# Mutating a nanobody against a PadR family regulator

Our target was a PadR family transcriptional regulator from Thalassobaculum, or possibly one domain of it: MSIQEILHEEWRIAILTSLKALPGSVGYEGLLQKLVASYHHYYLTRDEMQSELRWLRDAGLVRLHDNVTPSRITYTATLSDKGLAVAEGRLRAAGVRLPGE

Our starting binder was a nanobody: QVQLVESGGGLVQAGGSLRLSCAASGFDISDSWNWWYRQAPGKEREWVAAIEPGGGDTWYADSVKGRFTISRDNAKNTVYLQMNSLKPEDTAVYYCNVILSIRRHSLTSYWGQGTQVTVSA

Here is the predicted structure of the unmutated complex.
């Protein structure tokens, strides 16, 4: 497994557990970026965060709401039932690290 | 043991002010995000204000901007919410909240018991 694959797996579990800690498991991408930086010390760019959120959506771990502005699209993510199980370590998903590892 | 205890709620007339306190124990409030939420009867809990770790950038819901101020006193391990120009719509139970990292990839949200704020017309 490459260093880049390891980093993506770390980023994804950090995003899921940050999202789990928010009320309703709902989070704006900018807030998630700051939480992942504050608590996990992973400093994702906006493009990297958006790419990981789309990956998590495609894997069925989150739902995304598109916030469309004249200048760009941003995301608000909601943790799915499957995403919650992964964040709690009750389910293993390929491409996501187990919590606590 | 992590504990959050809110105080400072009460009955106040519209246009008045209150200062809420959230006394924290079992962790250092400067190392975490700290939040205020509120919940009116029959409604969902809604976010009000947040303060970031360290330097303490602050964030507010649109409904309270310019009227409410979140702050932190690290020496007293206490978070405050100064509420000015209160409206009847601000009537709610106010909760403070913290997110702590317990172990690698394990974030836990802790809540206080809440304090009632009632704003009369």

Let's begin with the site, numbering each chain sequentially rather than by an antibody scheme. The target's helices presented a largely hydrophobic surface of A21, L31, L35 and Y39, along with the polar S18, K34, S38 and H40. Target L22 and P23 lay in an adjoining loop. Another part of the site combined helical E10 and I13 with the loop from R97 to E101.

The nanobody met the hydrophobic surface with W33 and W35 of CDR1 and with I99 and L107 of CDR3. Its CDR2 residue E52 paired with target K34, and its framework residues Y37 and W111 rested on target P23. From CDR3, R104 and H105 reached target E10 and the loop ending at E101.

All the structures and binding effects we'll discuss were computed, and none should be taken as an experimental result. Each mutant was a change to the nanobody, made on and compared with the best design so far, which we'll call the baseline.

## 1. L107F

Changing L107 in CDR3 to phenylalanine was predicted to be severely damaging. The leucine had nestled against target S18, Y39 and H40, but the mutant could not be placed on the target with confidence. Phenylalanine is also hydrophobic, so we might suspect that its larger, rigid ring did not fit the space. We kept the leucine.

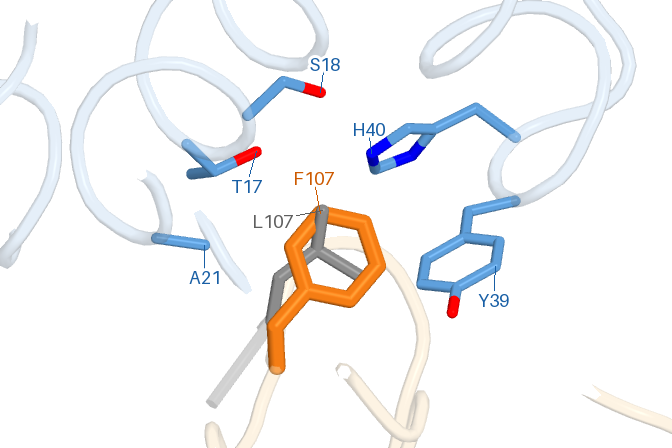
L107F, with the old side chain in gray, the new one in orange, and target T17, S18, A21, Y39 and H40 in blue. Throughout, dashed lines are the polar contacts of just the one model drawn; the text follows the consensus of the predictions, so the two can differ.

## 2. L107I

With isoleucine at the same position, L107I was far inferior by the score. No reliable complex emerged to show what became of the contacts with target S18, Y39 and H40. Notice that isoleucine matches leucine in size but branches closer to the backbone. That suggested a need for leucine's particular shape, and the baseline stayed as it was.

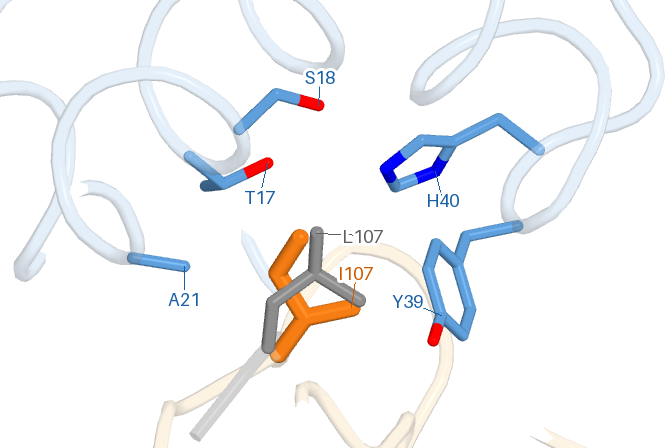
L107I among target T17, S18, A21, Y39 and H40.

## 3. W33Y

Moving to CDR1, the W33Y mutant was expected to be a weaker binder. Tryptophan had spread across target L31, K34, L35 and Y39, with a hydrogen bond to S38 and a backbone hydrogen bond to Y39. Tyrosine preserved that backbone bond and lay against L35, S38 and Y39, but gave up the packing with L31 and K34 and the bond to S38. Its smaller ring apparently covered too little of the helical surface, and W33 stayed.

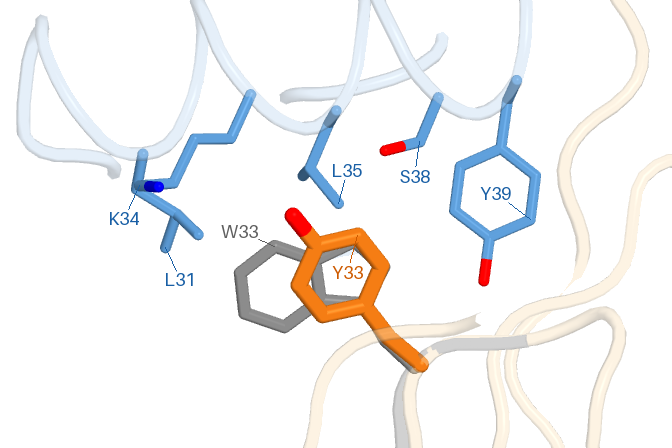
W33Y against target L31, K34, L35, S38 and Y39.

## 4. E52R

In CDR2, the charge reversal E52R was predicted to be highly damaging. Glutamate had formed a salt bridge with target K34. Arginine would bring a positive charge toward that positive lysine, probably replacing attraction with repulsion, although the mutant's binding mode was too uncertain to confirm this. We retained the glutamate.

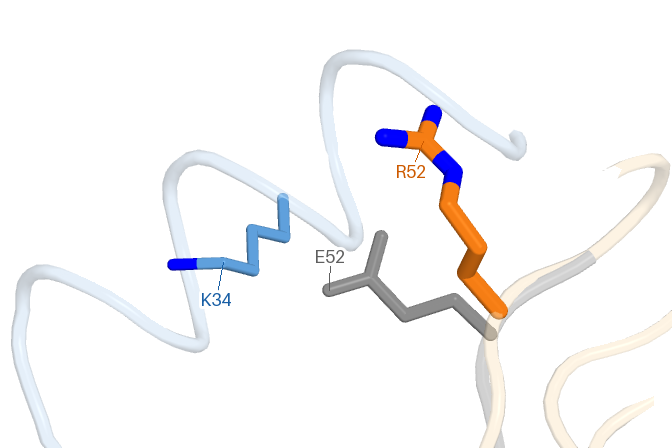
E52R beside target K34.

## 5. W33S

Back in CDR1, W33S was expected to give a much weaker binder, and it was set aside. There was no trustworthy arrangement of the chains to inspect, but serine is too small to span target L31, K34, L35 and Y39 as tryptophan had. Put this beside the tyrosine result and a trend appears: the more side chain we removed at position 33, the greater the predicted cost.

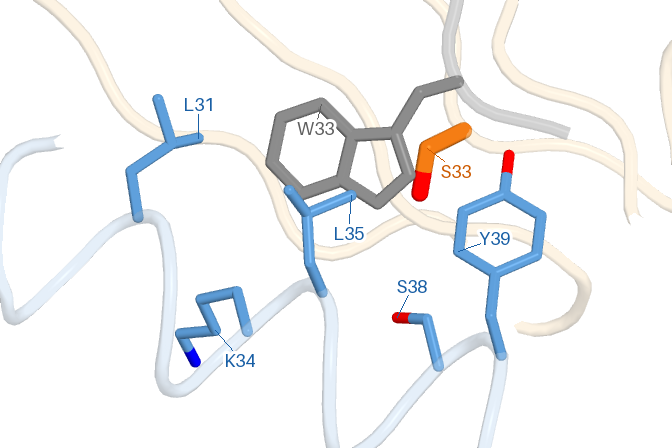
W33S with target L31, K34, L35, S38 and Y39.

## 6. I99V

Shortening I99 in CDR3 to valine made the design far inferior by the score. Isoleucine had fitted against target A21 and Y39 and made a backbone hydrogen bond to Y39. Valine is just one carbon smaller, yet the nanobody no longer had a well-defined position on the target. Perhaps that carbon completed a snug hydrophobic fit. The baseline kept I99.

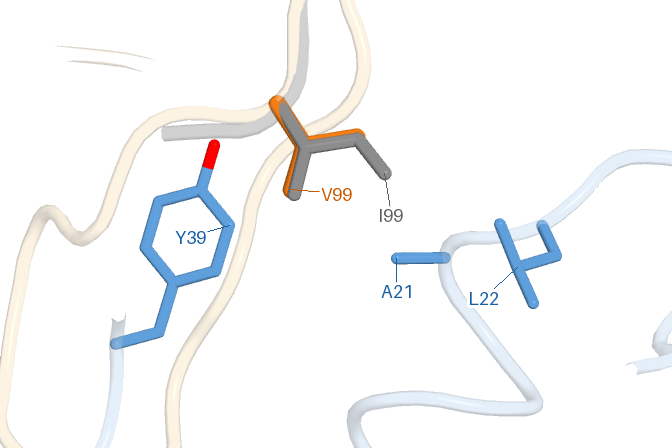
I99V near target A21, L22 and Y39.

## 7. S32Y

The CDR1 mutation S32Y was predicted to be advantageous. Serine had only grazed target Y39, whereas the new tyrosine packed against it, plausibly because an aromatic ring offered more surface to another ring. Elsewhere, binder H105 gained a hydrogen bond to the backbone of target G100, so the benefit may not have been entirely local. This mutant became our baseline.

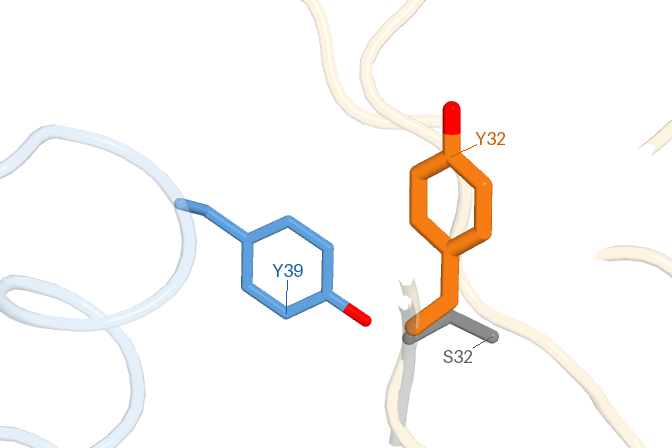
S32Y next to target Y39.

## 8. I99V

On the baseline carrying Y32, I99V was again predicted to be severely damaging. Where isoleucine had supported a complex with contacts to target A21 and Y39, valine left the docking unresolved. The added ring at binder position 32 evidently could not compensate, so we continued with isoleucine.

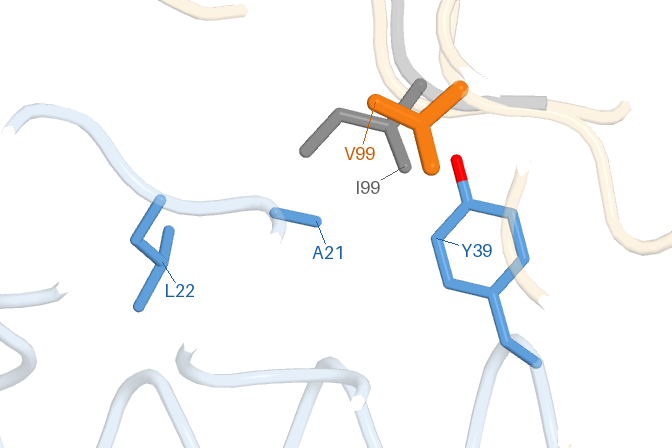
I99V with target A21, L22 and Y39.

## 9. S109G

Replacing S109 in CDR3 with glycine was expected to produce a much weaker binder. Serine had made only glancing contact with target A21, and the mutant yielded no dependable complex, so the contacts did not explain the loss. One possibility is that glycine, with its greater backbone freedom, loosened CDR3. The serine stayed.

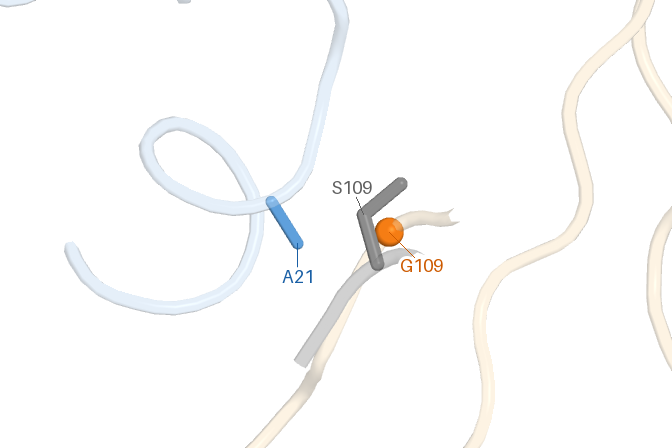
S109G beside target A21.

## 10. S101K

Also in CDR3, S101K was superior by the score. Serine had scarcely reached target Y39, while lysine lay against that residue and hydrogen-bonded to its backbone. Lysine has a long hydrocarbon stem and a hydrogen-bond donor at its tip, a combination that probably suited this spot. Binder H105 also gained a backbone hydrogen bond to target T17. We carried K101 forward together with Y32.

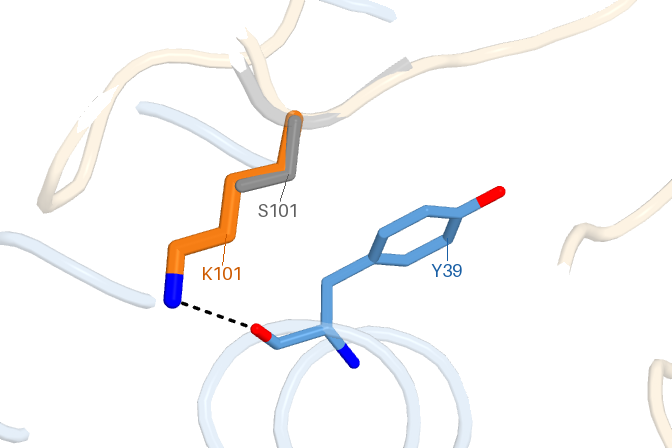
S101K alongside target Y39.

## 11. I99V

With both Y32 and K101 present, I99V remained far inferior by the score and was dropped. This time we had contacts to examine. Valine kept the packing with target A21 and Y39, as well as the backbone hydrogen bond. However, binder W35 traded target L31 for L35, and binder H105 lost its backbone bond to target T17. The smaller residue may have changed how the nanobody sat, even though its own partners were the same.

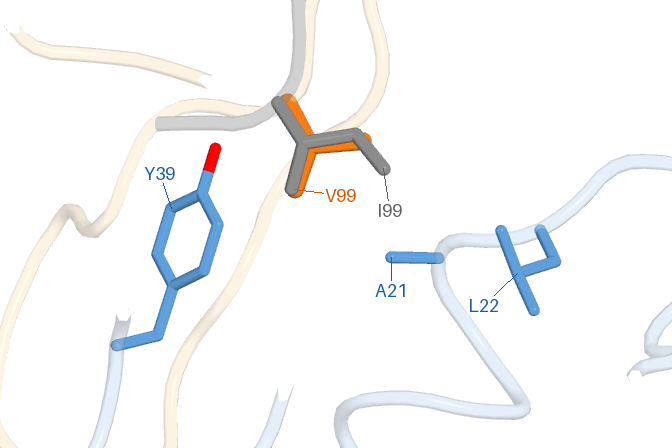
I99V and the neighboring target residues A21, L22 and Y39.

## 12. Y32A

Cutting Y32 in CDR1 back to alanine was predicted to be tolerated, with essentially no change. The packing against target Y39 dwindled to a light touch. How does that square with the earlier gain from tyrosine? Binder K101 now engaged Y39 too and may have made the ring dispensable, though that is an inference. With no clear gain from alanine, the baseline kept Y32.

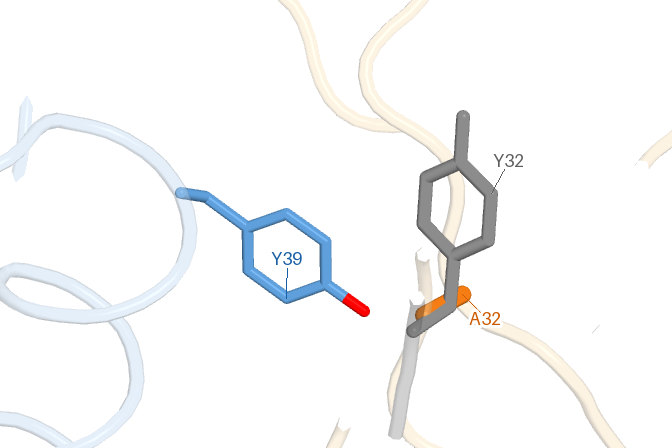
Y32A near target Y39.

## 13. I99L

At CDR3 position 99, the I99L mutant was expected to be a far weaker binder. Leucine maintained the contacts with target A21 and Y39, including the backbone hydrogen bond, and even reached target L35. Meanwhile, binder L107 lost its packing against target A21 and H40. As with valine, a small change here seemed to disturb the fit elsewhere, and an extra local contact did not make up for it. We kept isoleucine.

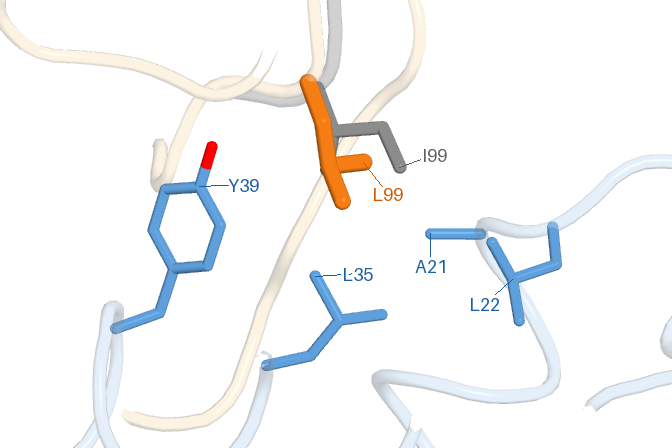
I99L among target A21, L22, L35 and Y39.

## 14. P53I

In CDR2, P53I was predicted to be strongly damaging. Proline had just brushed target S38, and isoleucine now pressed against target Y39. Over in CDR3, though, binder R104 lost its packing with target G100, and binder H105 lost its backbone bond to target T17. Proline may have been holding CDR2 in shape, or the bulkier isoleucine may have nudged the nanobody aside. The mutation was discarded.

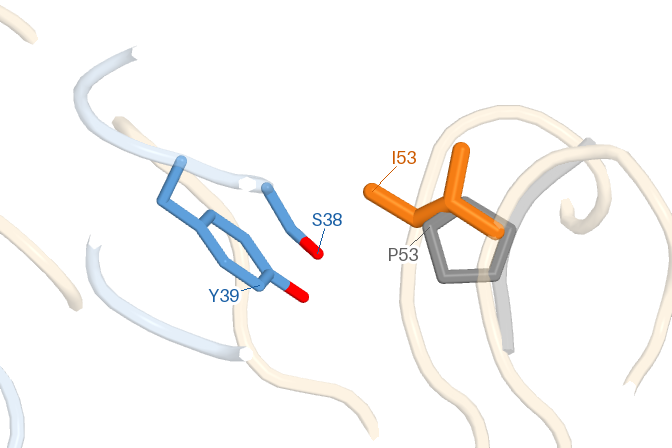
P53I with target S38 and Y39.

## 15. L107D

Putting aspartate in place of L107 in CDR3 left the mutant far inferior by the score. In this baseline, leucine contacted target S18, A21, Y39 and H40; with aspartate, no convincing bound structure was found. A short, charged side chain would probably lose that packing and be costly to shield from water. Leucine stayed, having now been favored over a ring, an isomer and an acid.

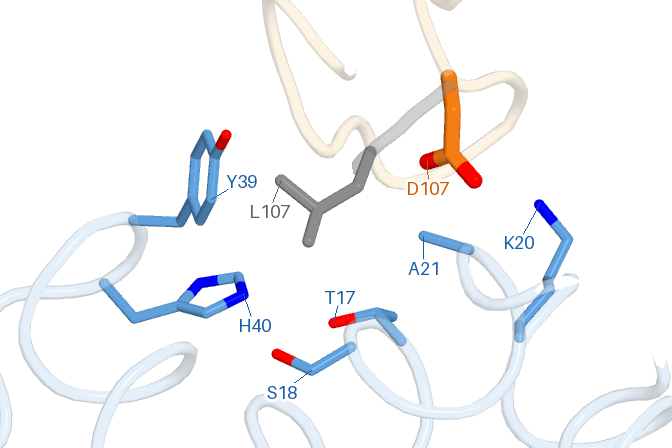
L107D amid target T17, S18, K20, A21, Y39 and H40.

## 16. S106I

One position earlier in CDR3, S106I was expected to give a stronger binder. Serine had skimmed target P99, and isoleucine made only faint contact with P99 and G100, so the contacts offered little explanation. The branched side chain might have steadied CDR3, or placed a little nonpolar surface near the target's proline. I106 joined Y32 and K101 in the baseline.

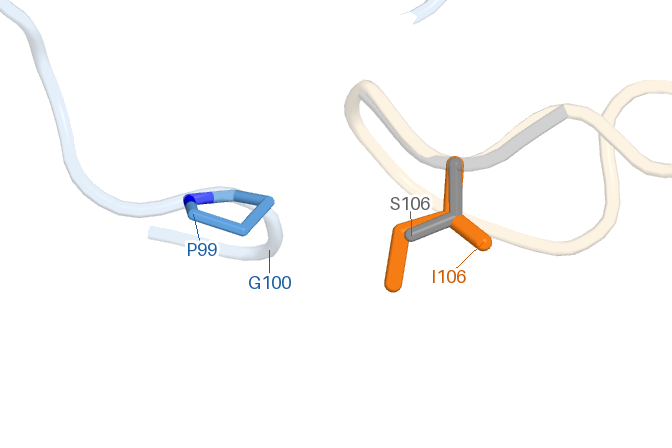
S106I beside target P99 and G100.

## 17. R104N

The CDR3 mutation R104N was about level with the baseline by the score. Asparagine lost arginine's salt bridge to target E10 and its packing against target G100. It preserved the backbone-to-backbone hydrogen bond with G100 and the hydrogen bond to the backbone of target E101. Those bonds may therefore have mattered more here than the charge pair. The baseline retained R104.

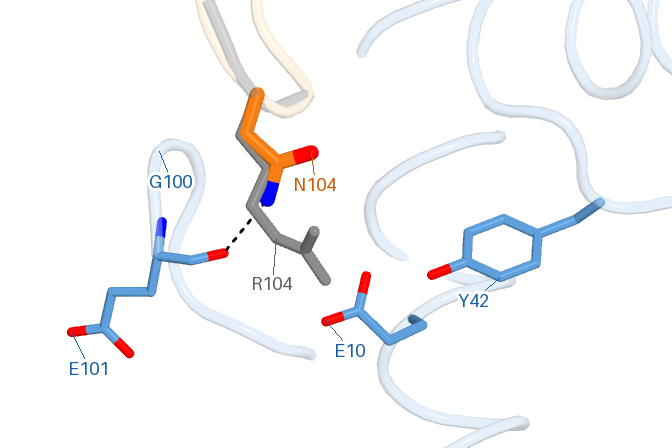
R104N with target E10, Y42, G100 and E101.

## The resulting design

The best design overall carried S32Y, S101K and S106I. It was far superior to the starting nanobody by the score, and its interface was predicted with confidence.

Its sequence was: QVQLVESGGGLVQAGGSLRLSCAASGFDISDYWNWWYRQAPGKEREWVAAIEPGGGDTWYADSVKGRFTISRDNAKNTVYLQMNSLKPEDTAVYYCNVILKIRRHILTSYWGQGTQVTVSA

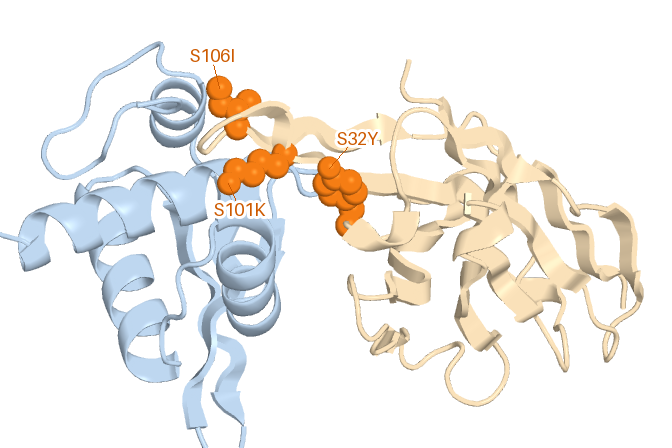
The whole final complex, with the target in pale blue, the binder in pale orange, and the side chains introduced by S32Y, S101K and S106I as orange spheres.

## What this target wants from a binder

So what should we take away? Above all, the predictions favored a closely fitted hydrophobic surface around target Y39. That meant a broad tryptophan at binder position 33, isoleucine at 99 and leucine at 107. They also favored glutamate over arginine at binder position 52, opposite target K34. Binder W35, Y37, W59, H105 and W111 contributed to the final interface too, but were never mutated, so their preferences remained untested.

The predicted gains came from enlarging serines that had hardly engaged the target: lysine at 101, which both packed and hydrogen-bonded with target Y39; isoleucine at 106, near target P99; and tyrosine at 32, although alanine later did about as well there. At binder position 104, either arginine or asparagine served, both keeping hydrogen bonds to the backbone of the target loop.

The predictions argued against shrinking binder W33, placing a positive charge at 52 or a negative one at 107, and treating similar hydrophobic residues as interchangeable at 99 and 107. They also disfavored isoleucine in place of P53 and glycine in place of S109, a reminder that a residue with little direct contact may still help to hold the binder in shape.